User: The surface this nanobody covers takes in a helix, a strand and the nearby loops of an AMP-binding protein from Xenorhabdus bovienii. Here are the sequences.
Target: QASPLSARDRVLQFTAVAFDTAVSEIFPTLAAGATLILRPTHLHIPDTEFNAFLQEQRITVLDVPTAFWHLWVQELAAGRCSFSRYLRTVTV
Starting nanobody: QVQLQESGGGLVQAGGSLRLSCAASGTSDSVDLVGWYRQAPGKERELVAGIASYYLIIYADSVKGRFTISRDNAKNTVYLQMNSLKPEDTAVYYCAVFVGPGLPRRGPKEYWGQGTQVTVSS

Co-folded model of the target and the binder:
């Protein structure tokens, strides 16, 4: 069961800054006192570098587009990645 | 080989609740992702909720806050508690298991149940 955001969370800002992003990612993160981590623009596919970034930054929560999630599952099924142990919630 | 059986579907009025169960049977050593998908008439099958690597919780944005996924390891069963149901939630709900990385395995890497119908009337 996923818990609400808390000050212990490290939330990845996945999408470019816009009104919808501010409502869905930035404001809830700040309201909870959590840490917002900006996604480097070159990390746009769920490859080895993206998964390493999640591990290095200890990301706990992120929202991803459906297409990104589908690619991520394909990488997992092929054995090319595993989810960071710090992740606790993904919203698709 | 894993076999999955869904139960708990039915007809319910909007605002109501249902709890789906997915019982797994057969021989299975490692499961990378287990969860629920749904398919409404004329639409593609979509993720509803999942548990990856035994601890990571995944929800579709459309159900977050209304649906809760949980697991009972002793019964090898995954549950989907569906609250505040809407007519848009009407679909066949499928349990799925995805077996992840390791040595090559014989047989399919994904297993699906037969599905259980959920109908939410307005």
């Amino acid at each position: 069961q996923a818990s609400p955001l808390s000050a212990r969370d490290r939330v990845l800002q996945f999408t470019a800054v816009a009104f919808d992003t501010a409502v869905s990612e930035i404001f809830p993160t700040l309201a909870a006192g959590a840490t917002l981590i900006l996604r480097p623009t070159h990390l746009h596919i769920p490859d080895t570098e993206f998964n390493a970034f999640l591990q290095e930054q200890r990301i706990t929560v992120l929202d991803v587009p459906t297409a990104f999630w589908h690619l991520w599952v394909q990488e997992l099924a092929a054995g090319r990645c595993s989810f960071s142990r710090y992740l606790r919630t993904v919203t698709v | 080989q894993v076999q999955l059986q869904e139960s708990g579907g039915g007809l319910v009025q909007a605002g109501g609740s249902l709890r789906l169960s997915c019982a797994a049977s057969g021989t299975s050593d490692s499961v990378d992702l287990v969860g629920w998908y749904r398919q409404a008439p004329g639409k593609e099958r979509e993720l509803v909720a999942g548990i990856a690597s035994y601890y990571l919780i995944i929800y579709a944005d459309s159900v977050k806050g209304r649906f809760t996924i949980s697991r009972d390891n002793a019964k090898n069963t995954v549950y989907l508690q569906m609250n505040s149901l809407k007519p848009e939630d009407t679909a066949v709900y499928y349990c799925a298991v995805f077996v992840g990385p390791g040595l090559p395995r014989r047989g399919p890497k994904e297993y699906w149940g037969q599905g259980t119908q959920v109908t939410v009337s307005s």
What holds the two together?

Advisor: Mostly CDR2, which lies along the target's strand. The backbones of binder Ile57 and Tyr59 pair with those of target Arg88, Val90 and Val92. Binder Leu56 covers target Phe83, Leu87, Arg88, Thr89 and Val90, while Ile58 sits against Trp69 on the target's helix and Val90 on its strand. CDR1 adds Asp32 on target Leu76, CDR3 adds Pro101 on target Gly79, and framework Lys64 hydrogen-bonds to target Thr91. Numbers simply count along each chain. Every structure and binding effect discussed here is calculated; none has been measured.

User: Start with D32S/L56Y/I58K/P101L, which touches all three CDRs. How does it fare?

Advisor: This candidate ranks far worse in the predictions, so the parent sequence stays. The model finds no dependable placement for it, leaving the new contacts unreadable. What was at stake is clear: Leu56 and Ile58 were nonpolar side chains on a largely nonpolar patch. Lys58 would bring a charge to target Trp69 and Val90, which may be part of the trouble, though four edits arrive together.

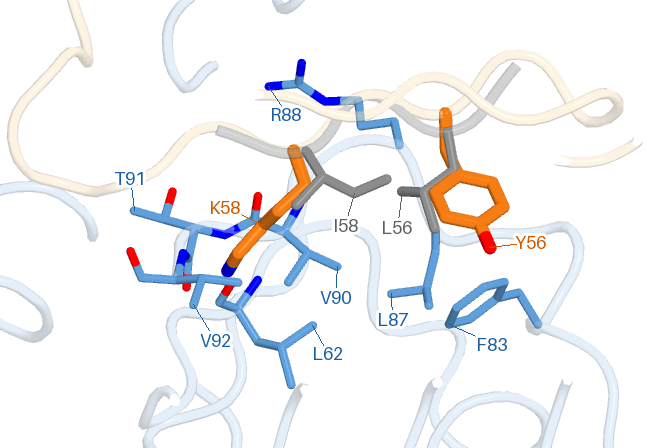
Close-up of L56Y/I58K laid onto the earlier design's pose, near target Phe83, Leu87 and Val90, with old side chains gray, new ones orange and target residues blue. Throughout, dashed lines are the polar contacts of just the one model drawn; the description keeps to bonds found in a majority of the models.

User: Next is I57E/E110W, one edit in CDR2 and one in CDR3. Ile57 rests on target Gln1 and Ala2, and Glu110 has no steady contact.

Advisor: The pair is predicted to be helpful, and it becomes the parent sequence. Glu57 keeps the backbone pairing with target Arg88 and Val90, and its side chain now hydrogen-bonds to the backbone of target Ala2. A polar side chain probably suits that exposed backbone better than isoleucine does. Trp110 only grazes target Val73. Elsewhere, Phe98 settles on target Ala77 while Pro101 loses Gly79. The two edits can't be credited separately.

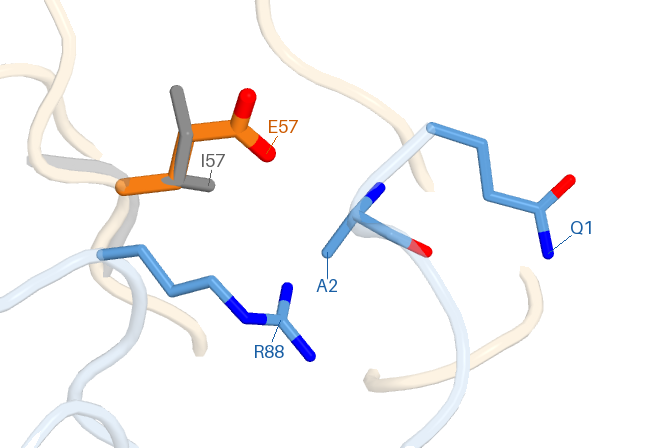
Close-up of I57E beside target Gln1, Ala2 and Arg88.

User: From there, what about L33N/A52W/L56M/Y59V, with one edit in CDR1 and three in CDR2?

Advisor: Predicted affinity falls sharply, and the parent sequence is unchanged. Yet many contacts survive. Trp52 touches target Val73 as well as Phe83, which Ala52 already covered. Met56 loses only target Thr89 from Leu56's set. Val59 keeps the backbone pairing with target Val90 and Val92, but trades Tyr59's contact with Ala2 for one with Thr91. Asn33 gives up a glancing touch on target Trp69. These modest losses don't explain so large a drop.

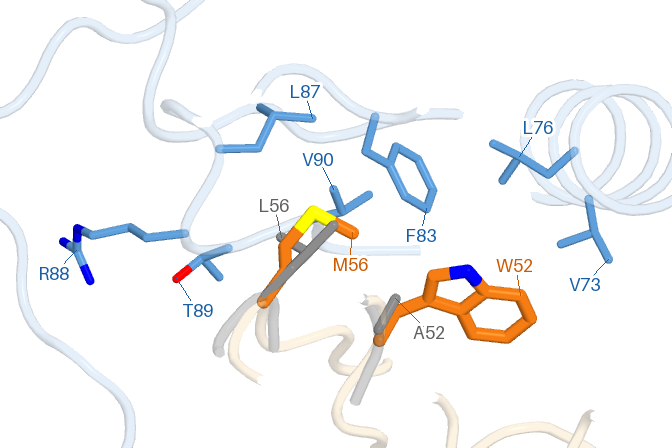
Close-up of L56M/A52W near target Val73, Phe83 and Leu87.

User: Consider D32N/L33Y/L56V/P108V. Leu33 only just reaches target Trp69, and Pro108, in CDR3, rests on target Ala77.

Advisor: This one ranks better, so all four edits carry forward. Tyr33 now lies against target Trp69 and Val73, a likely gain from placing an aromatic side chain beside tryptophan. Val56 covers less than Leu56 did, keeping target Phe83 and Leu87. Nearby, the unchanged Tyr55 gains side-chain hydrogen bonds to the backbone of target Phe83 and Ser84, and rests on Arg85. There are costs: Asn32 and Val108 lack steady contacts, and Ile58 lets go of target Val90. Which edit matters most is unresolved.

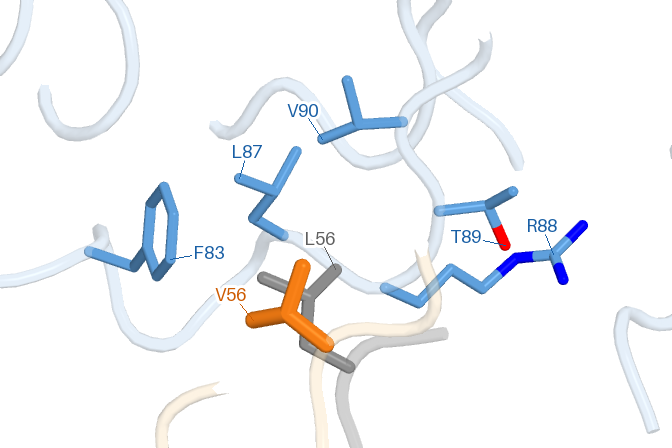
Close-up of L56V near target Phe83, Leu87 and Val90.

User: Now N32T/S53N/F98M/W110F. In CDR3, Phe98 sits on target Leu76 and Ala77, and Trp110 on Val73. Ser53, in CDR2, brushes Leu76 and Phe83.

Advisor: The candidate is expected to hurt binding badly, and the parent sequence stands. No reliable placement emerges, so there is nothing to compare with those old contacts. Met98 and Phe110 are still hydrophobic, as the helix surface would seem to want, so the contacts offer no clear reason for the fall.

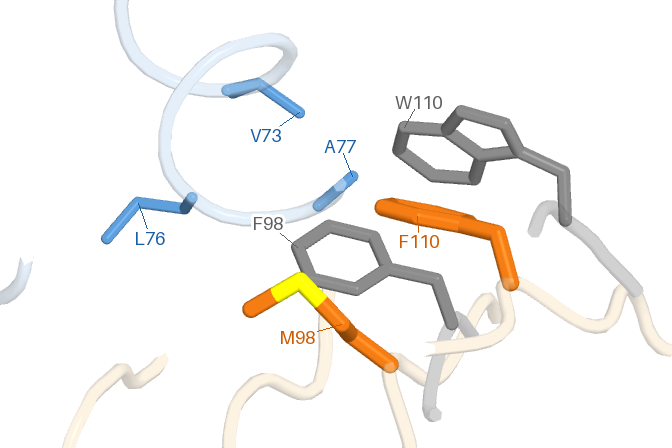
Close-up of F98M/W110F near target Val73, Leu76 and Ala77.

User: What happens with Y55L/I58A/Y59S/F98D, three edits in CDR2 and one in CDR3?

Advisor: It ranks far worse, and none of the edits is kept. The model can't place this version with confidence. In the parent sequence, Tyr55 hydrogen-bonds to the backbone of target Phe83 and Ser84, Ile58 lies on Trp69, Tyr59 touches Ala2, and Phe98 covers Leu76 and Ala77. Asp98 would set a negative charge against those last two nonpolar residues, a plausible contributor among four changes.

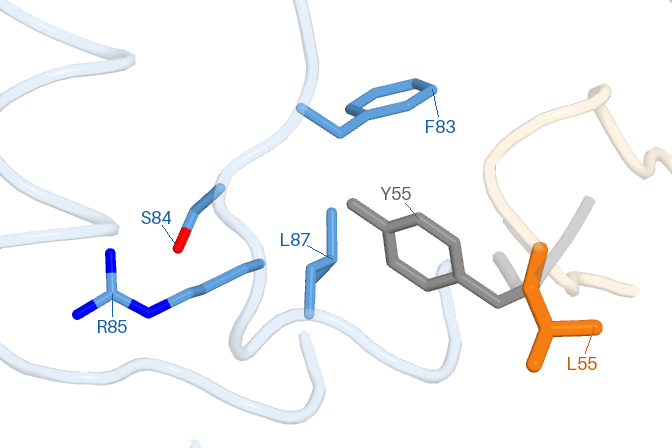
Close-up of Y55L laid onto the earlier design's pose, near target Phe83, Ser84 and Arg85.

User: Then V56Y/E57L/I58N/Y59L, four neighbors in CDR2. In this parent sequence, Glu57 pairs with target Arg88 and Val90 through its backbone only.

Advisor: Predicted affinity is much lower, and the parent sequence remains. Again the binder has no trustworthy position. The segment being rewritten is the one that runs along the target's strand, with Val56 on target Phe83 and Leu87 and Ile58 on Trp69. Tyrosine is much larger than valine and may not fit at 56, but the other three edits could matter as much.

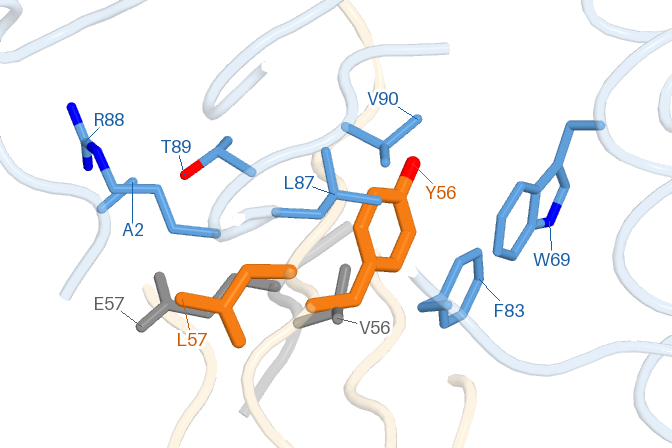
Close-up of V56Y/E57L laid onto the earlier design's pose, near target Phe83, Leu87 and Arg88.

User: How about Y55L/E57D/Y59Q/F98L?

Advisor: It is predicted to be strongly harmful, and the parent sequence holds. With no dependable pose, the fate of each contact is unknown. Leu55 has no polar group with which to replace Tyr55's hydrogen bonds to the backbone of target Phe83 and Ser84, which may account for some of the loss. Asp57 keeps the charge of Glu57 on a shorter side chain, and Leu98 stays nonpolar; neither can be judged alone here.

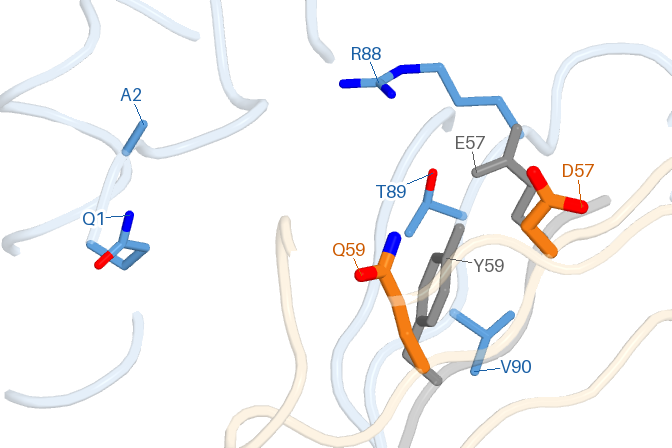
Close-up of E57D/Y59Q near target Ala2, Arg88 and Val90.

User: And V56T/I58L/Y59N/F98W?

Advisor: This candidate also ranks far worse, leaving the parent sequence as it was. Its placement can't be trusted either. Leucine and isoleucine are the same size and equally nonpolar, so if position 58 contributes, the shape of the side chain against target Trp69 may be what counts. Asn59 is also much smaller than the tyrosine that reaches target Ala2, and the set doesn't separate these effects.

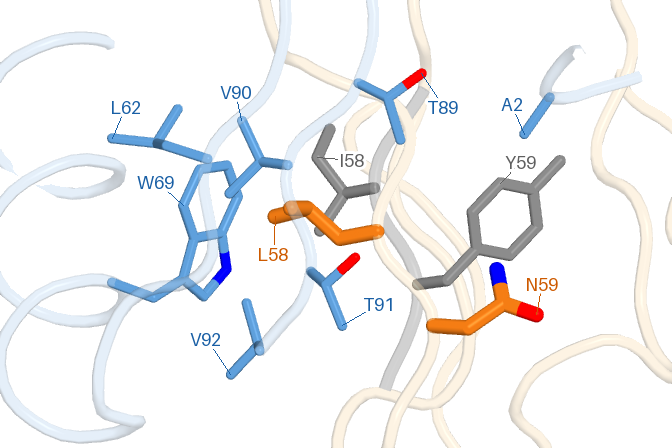
Close-up of I58L/Y59N laid onto the earlier design's pose, near target Ala2, Trp69 and Val90.

User: Try S53L/I58V/F98L/L103R. Leu103, in CDR3, has no steady contact with the target.

Advisor: Predicted affinity rises, and this becomes the parent sequence. Leu53 rests firmly on target Leu76 and Phe83, where Ser53 only brushed them; a nonpolar side chain likely suits that spot. Val58 touches target Trp69, Val90 and Val92. Leu98 gives up Leu76 but reaches Val73 and Gln74 while keeping Ala77. Arg103 still meets nothing steadily. Around them, Asn32 reaches target Ala77, Tyr33 hydrogen-bonds to Trp69, and framework Tyr37 hydrogen-bonds to His70, although Tyr55 loses its bond to Phe83. F98L also appeared in a losing set, so its effect can't be read on its own.

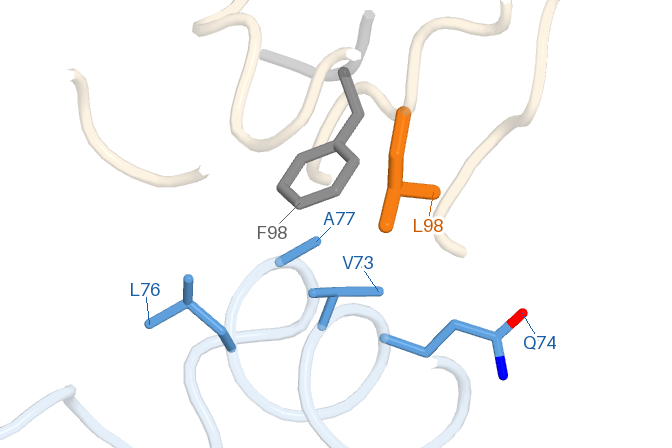
Close-up of F98L near target Val73, Gln74 and Ala77.

User: Just two edits now, V58F/V108A. Val108 rests on target Ala77 and Ala78 in this parent sequence.

Advisor: They are expected to hurt, and by a wide margin, so the parent sequence stays. No confident arrangement is found. Phenylalanine is far bulkier than valine and may be too large for the space between binder position 58 and target Trp69, Val90 and Val92. Ala108, being smaller, could also lose cover on the helix, so the blame can't be assigned.

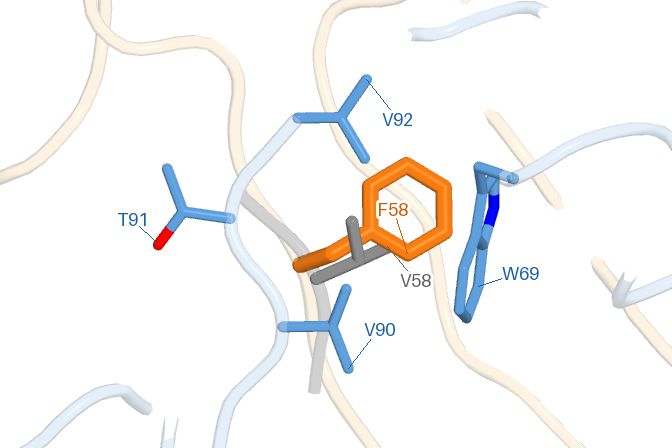
Close-up of V58F near target Trp69, Val90 and Val92.

User: What of V31I/L53G/P101G/W110Y, spread over the three CDRs? Trp110 now contacts target Val73 and hydrogen-bonds to Gln74, and Pro101 sits on Ala78.

Advisor: The set is predicted to be harmless, about level with the parent sequence, which is retained. That is surprising, because contacts thin out. Gly53 barely reaches target Leu76 and Phe83, Gly101 only skims Ala77, and Tyr110 grazes His70 and Val73 without the bond to Gln74. Glu57's side chain also loses its hydrogen bonds to the backbone of target Gln1 and Ala2. Framework Leu47 gains Trp69, but the contacts don't really explain the even result.

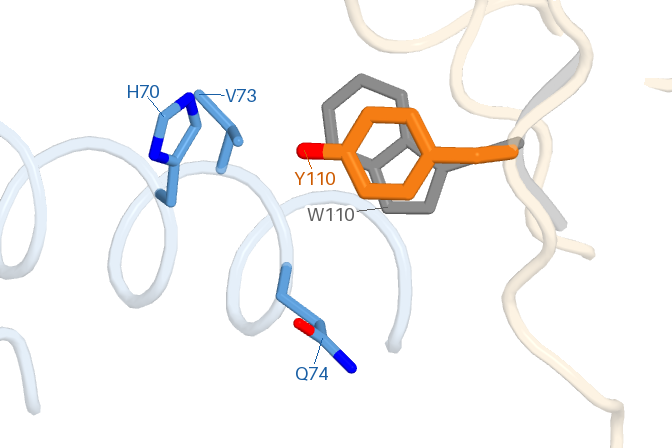
Close-up of W110Y near target His70, Val73 and Gln74.

User: And V34M/Y54D/G100S/G107D? Only Gly100 comes near the target, with a light touch on Ala77.

Advisor: Predicted affinity is essentially unchanged, and the parent sequence is kept. Ser100 makes a fuller contact with target Ala77, and Trp110 gains His70. Met34, Asp54 and Asp107 have no steady target contact, just like the residues they replace, which probably explains why even two new negative charges matter little.

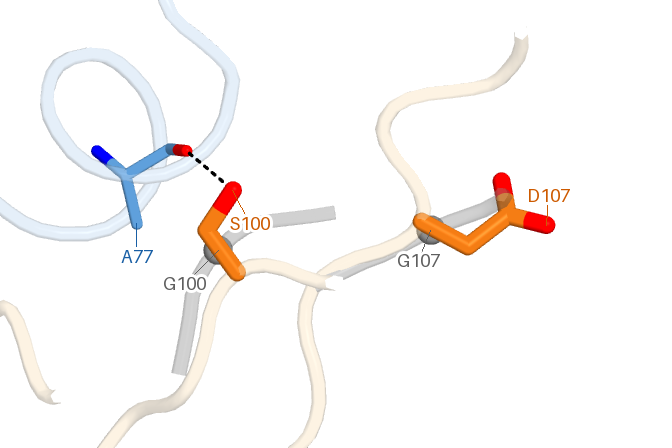
Close-up of G100S/G107D near target Ala77.

User: Y33F/Y55L/Y59L/P101L removes three tyrosines. What then?

Advisor: It ranks worse, a plain loss rather than a collapse, and the parent sequence stands. Phe33 still covers target Trp69 and Val73 but loses the hydrogen bond to Trp69. Leu55 gives up the bond to the backbone of Ser84 and the contact with Arg85. Leu59 keeps its backbone pairing with the strand but drops Ala2 and Thr89, and Leu101 leaves Ala78. Losing the tyrosines' polar hydroxyl groups is a likely part of the cost.

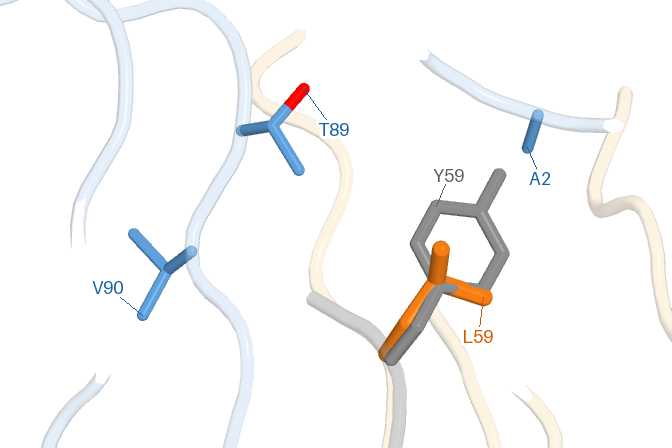
Close-up of Y59L near target Ala2, Thr89 and Val90.

User: Next, E57L/V58M, side by side in CDR2.

Advisor: Predicted affinity drops steeply, and the parent sequence is unchanged. The model gives no reliable pose. Nonpolar Leu57 can't supply the side-chain hydrogen bonds that Glu57 makes to the backbone of target Gln1 and Ala2, a possible cause. Met58 is longer and more flexible than Val58, so it may share the blame.

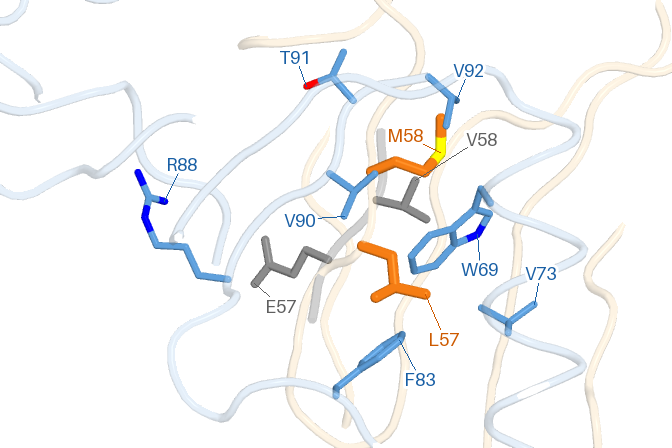
Close-up of E57L/V58M laid onto the earlier design's pose, near target Trp69, Arg88 and Val90.

User: How does N32M/Y33L/L53R/V58Y do?

Advisor: It is predicted to be very harmful, and the parent sequence remains. Here too the binder can't be placed securely. Arg53 would bring a positive charge to the nonpolar pair Leu76 and Phe83 on the target, which may hurt. Leu33 also lacks the ring and hydroxyl that Tyr33 offers Trp69, and Tyr58 is much larger than valine. The individual shares are unknown.

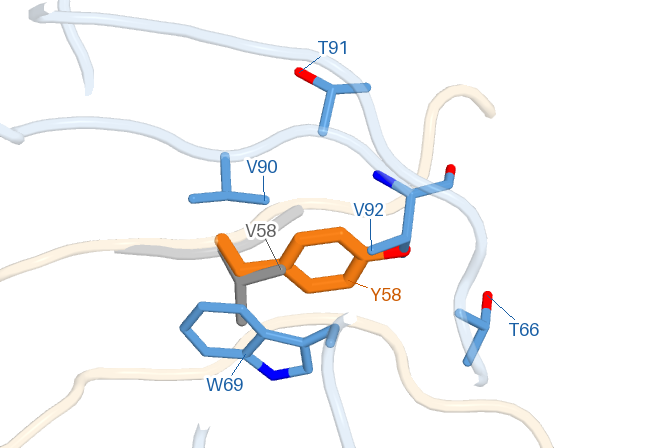
Close-up of V58Y laid onto the earlier design's pose, near target Trp69, Val90 and Val92.

User: And V56K/E57Q/V58L/V108N?

Advisor: This candidate ranks far worse, so the parent sequence is kept. Its pose is unresolved. Val56 covers target Trp69, Phe83 and Leu87, so a charged lysine there is a likely burden. Gln57 matches glutamate in size but lacks its charge, and Asn108 puts a polar group on Ala77 and Ala78. Any of these could contribute.

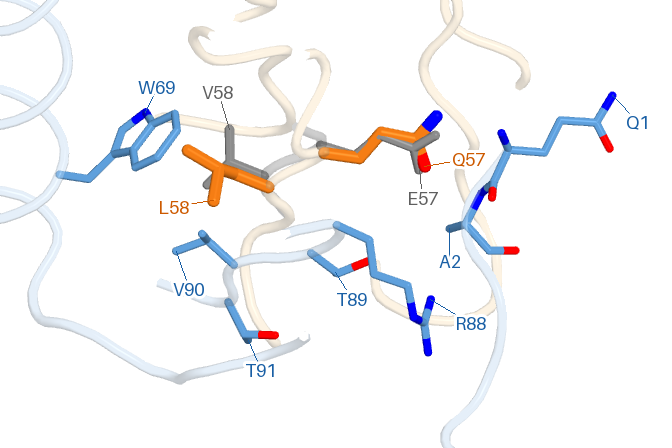
Close-up of E57Q/V58L laid onto the earlier design's pose, near target Gln1, Trp69 and Arg88.

User: Which design is the overall best?

Advisor: It is the parent sequence created by S53L/I58V/F98L/L103R, on top of the two earlier improvements. It is predicted to bind far better than the starting nanobody, with a confidently modelled interface.
Final design: QVQLQESGGGLVQAGGSLRLSCAASGTSDSVNYVGWYRQAPGKERELVAGIALYYVEVYADSVKGRFTISRDNAKNTVYLQMNSLKPEDTAVYYCAVLVGPGRPRRGVKWYWGQGTQVTVSS

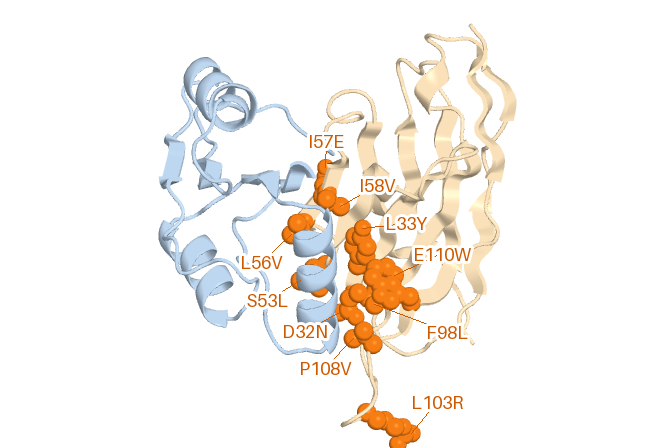
The whole final complex, with the target pale blue, the binder pale orange and the side chains that differ from the start shown as orange spheres.

User: So what does this target want from a binder?

Advisor: The predictions favor a CDR2 that pairs with the target's strand and fills the nonpolar ground beside it. Position 58 gives the most consistent pattern: isoleucine and valine are the only residues in successful designs, while every set bringing in a smaller, larger, polar or differently shaped side chain fails. Position 56 favors a modest nonpolar residue, best as valine here; sets with tyrosine, methionine, threonine or lysine all lose. At 57, glutamate is favored over leucine, aspartate and glutamine, and at 59 no replacement for tyrosine succeeds. Tyr55 looks worth keeping, since every set with Leu55 ranks worse.

Against the target's helix, Tyr33 is favored for meeting Trp69. Leucine at 53 does well, though a set with glycine there holds level; arginine is a poor bet. CDR3 should offer nonpolar cover through positions 98, 108 and 110, where Leu98, Val108 and Trp110 serve the best design, and Tyr110 appears in a set that is tolerated.

What to avoid is charge on the nonpolar patches and bulk at 56 or 58. Positions without steady target contact, such as 34, 54 and 107, seem freer to vary. Because edits always came in groups, these are leanings to test one at a time, not settled rules.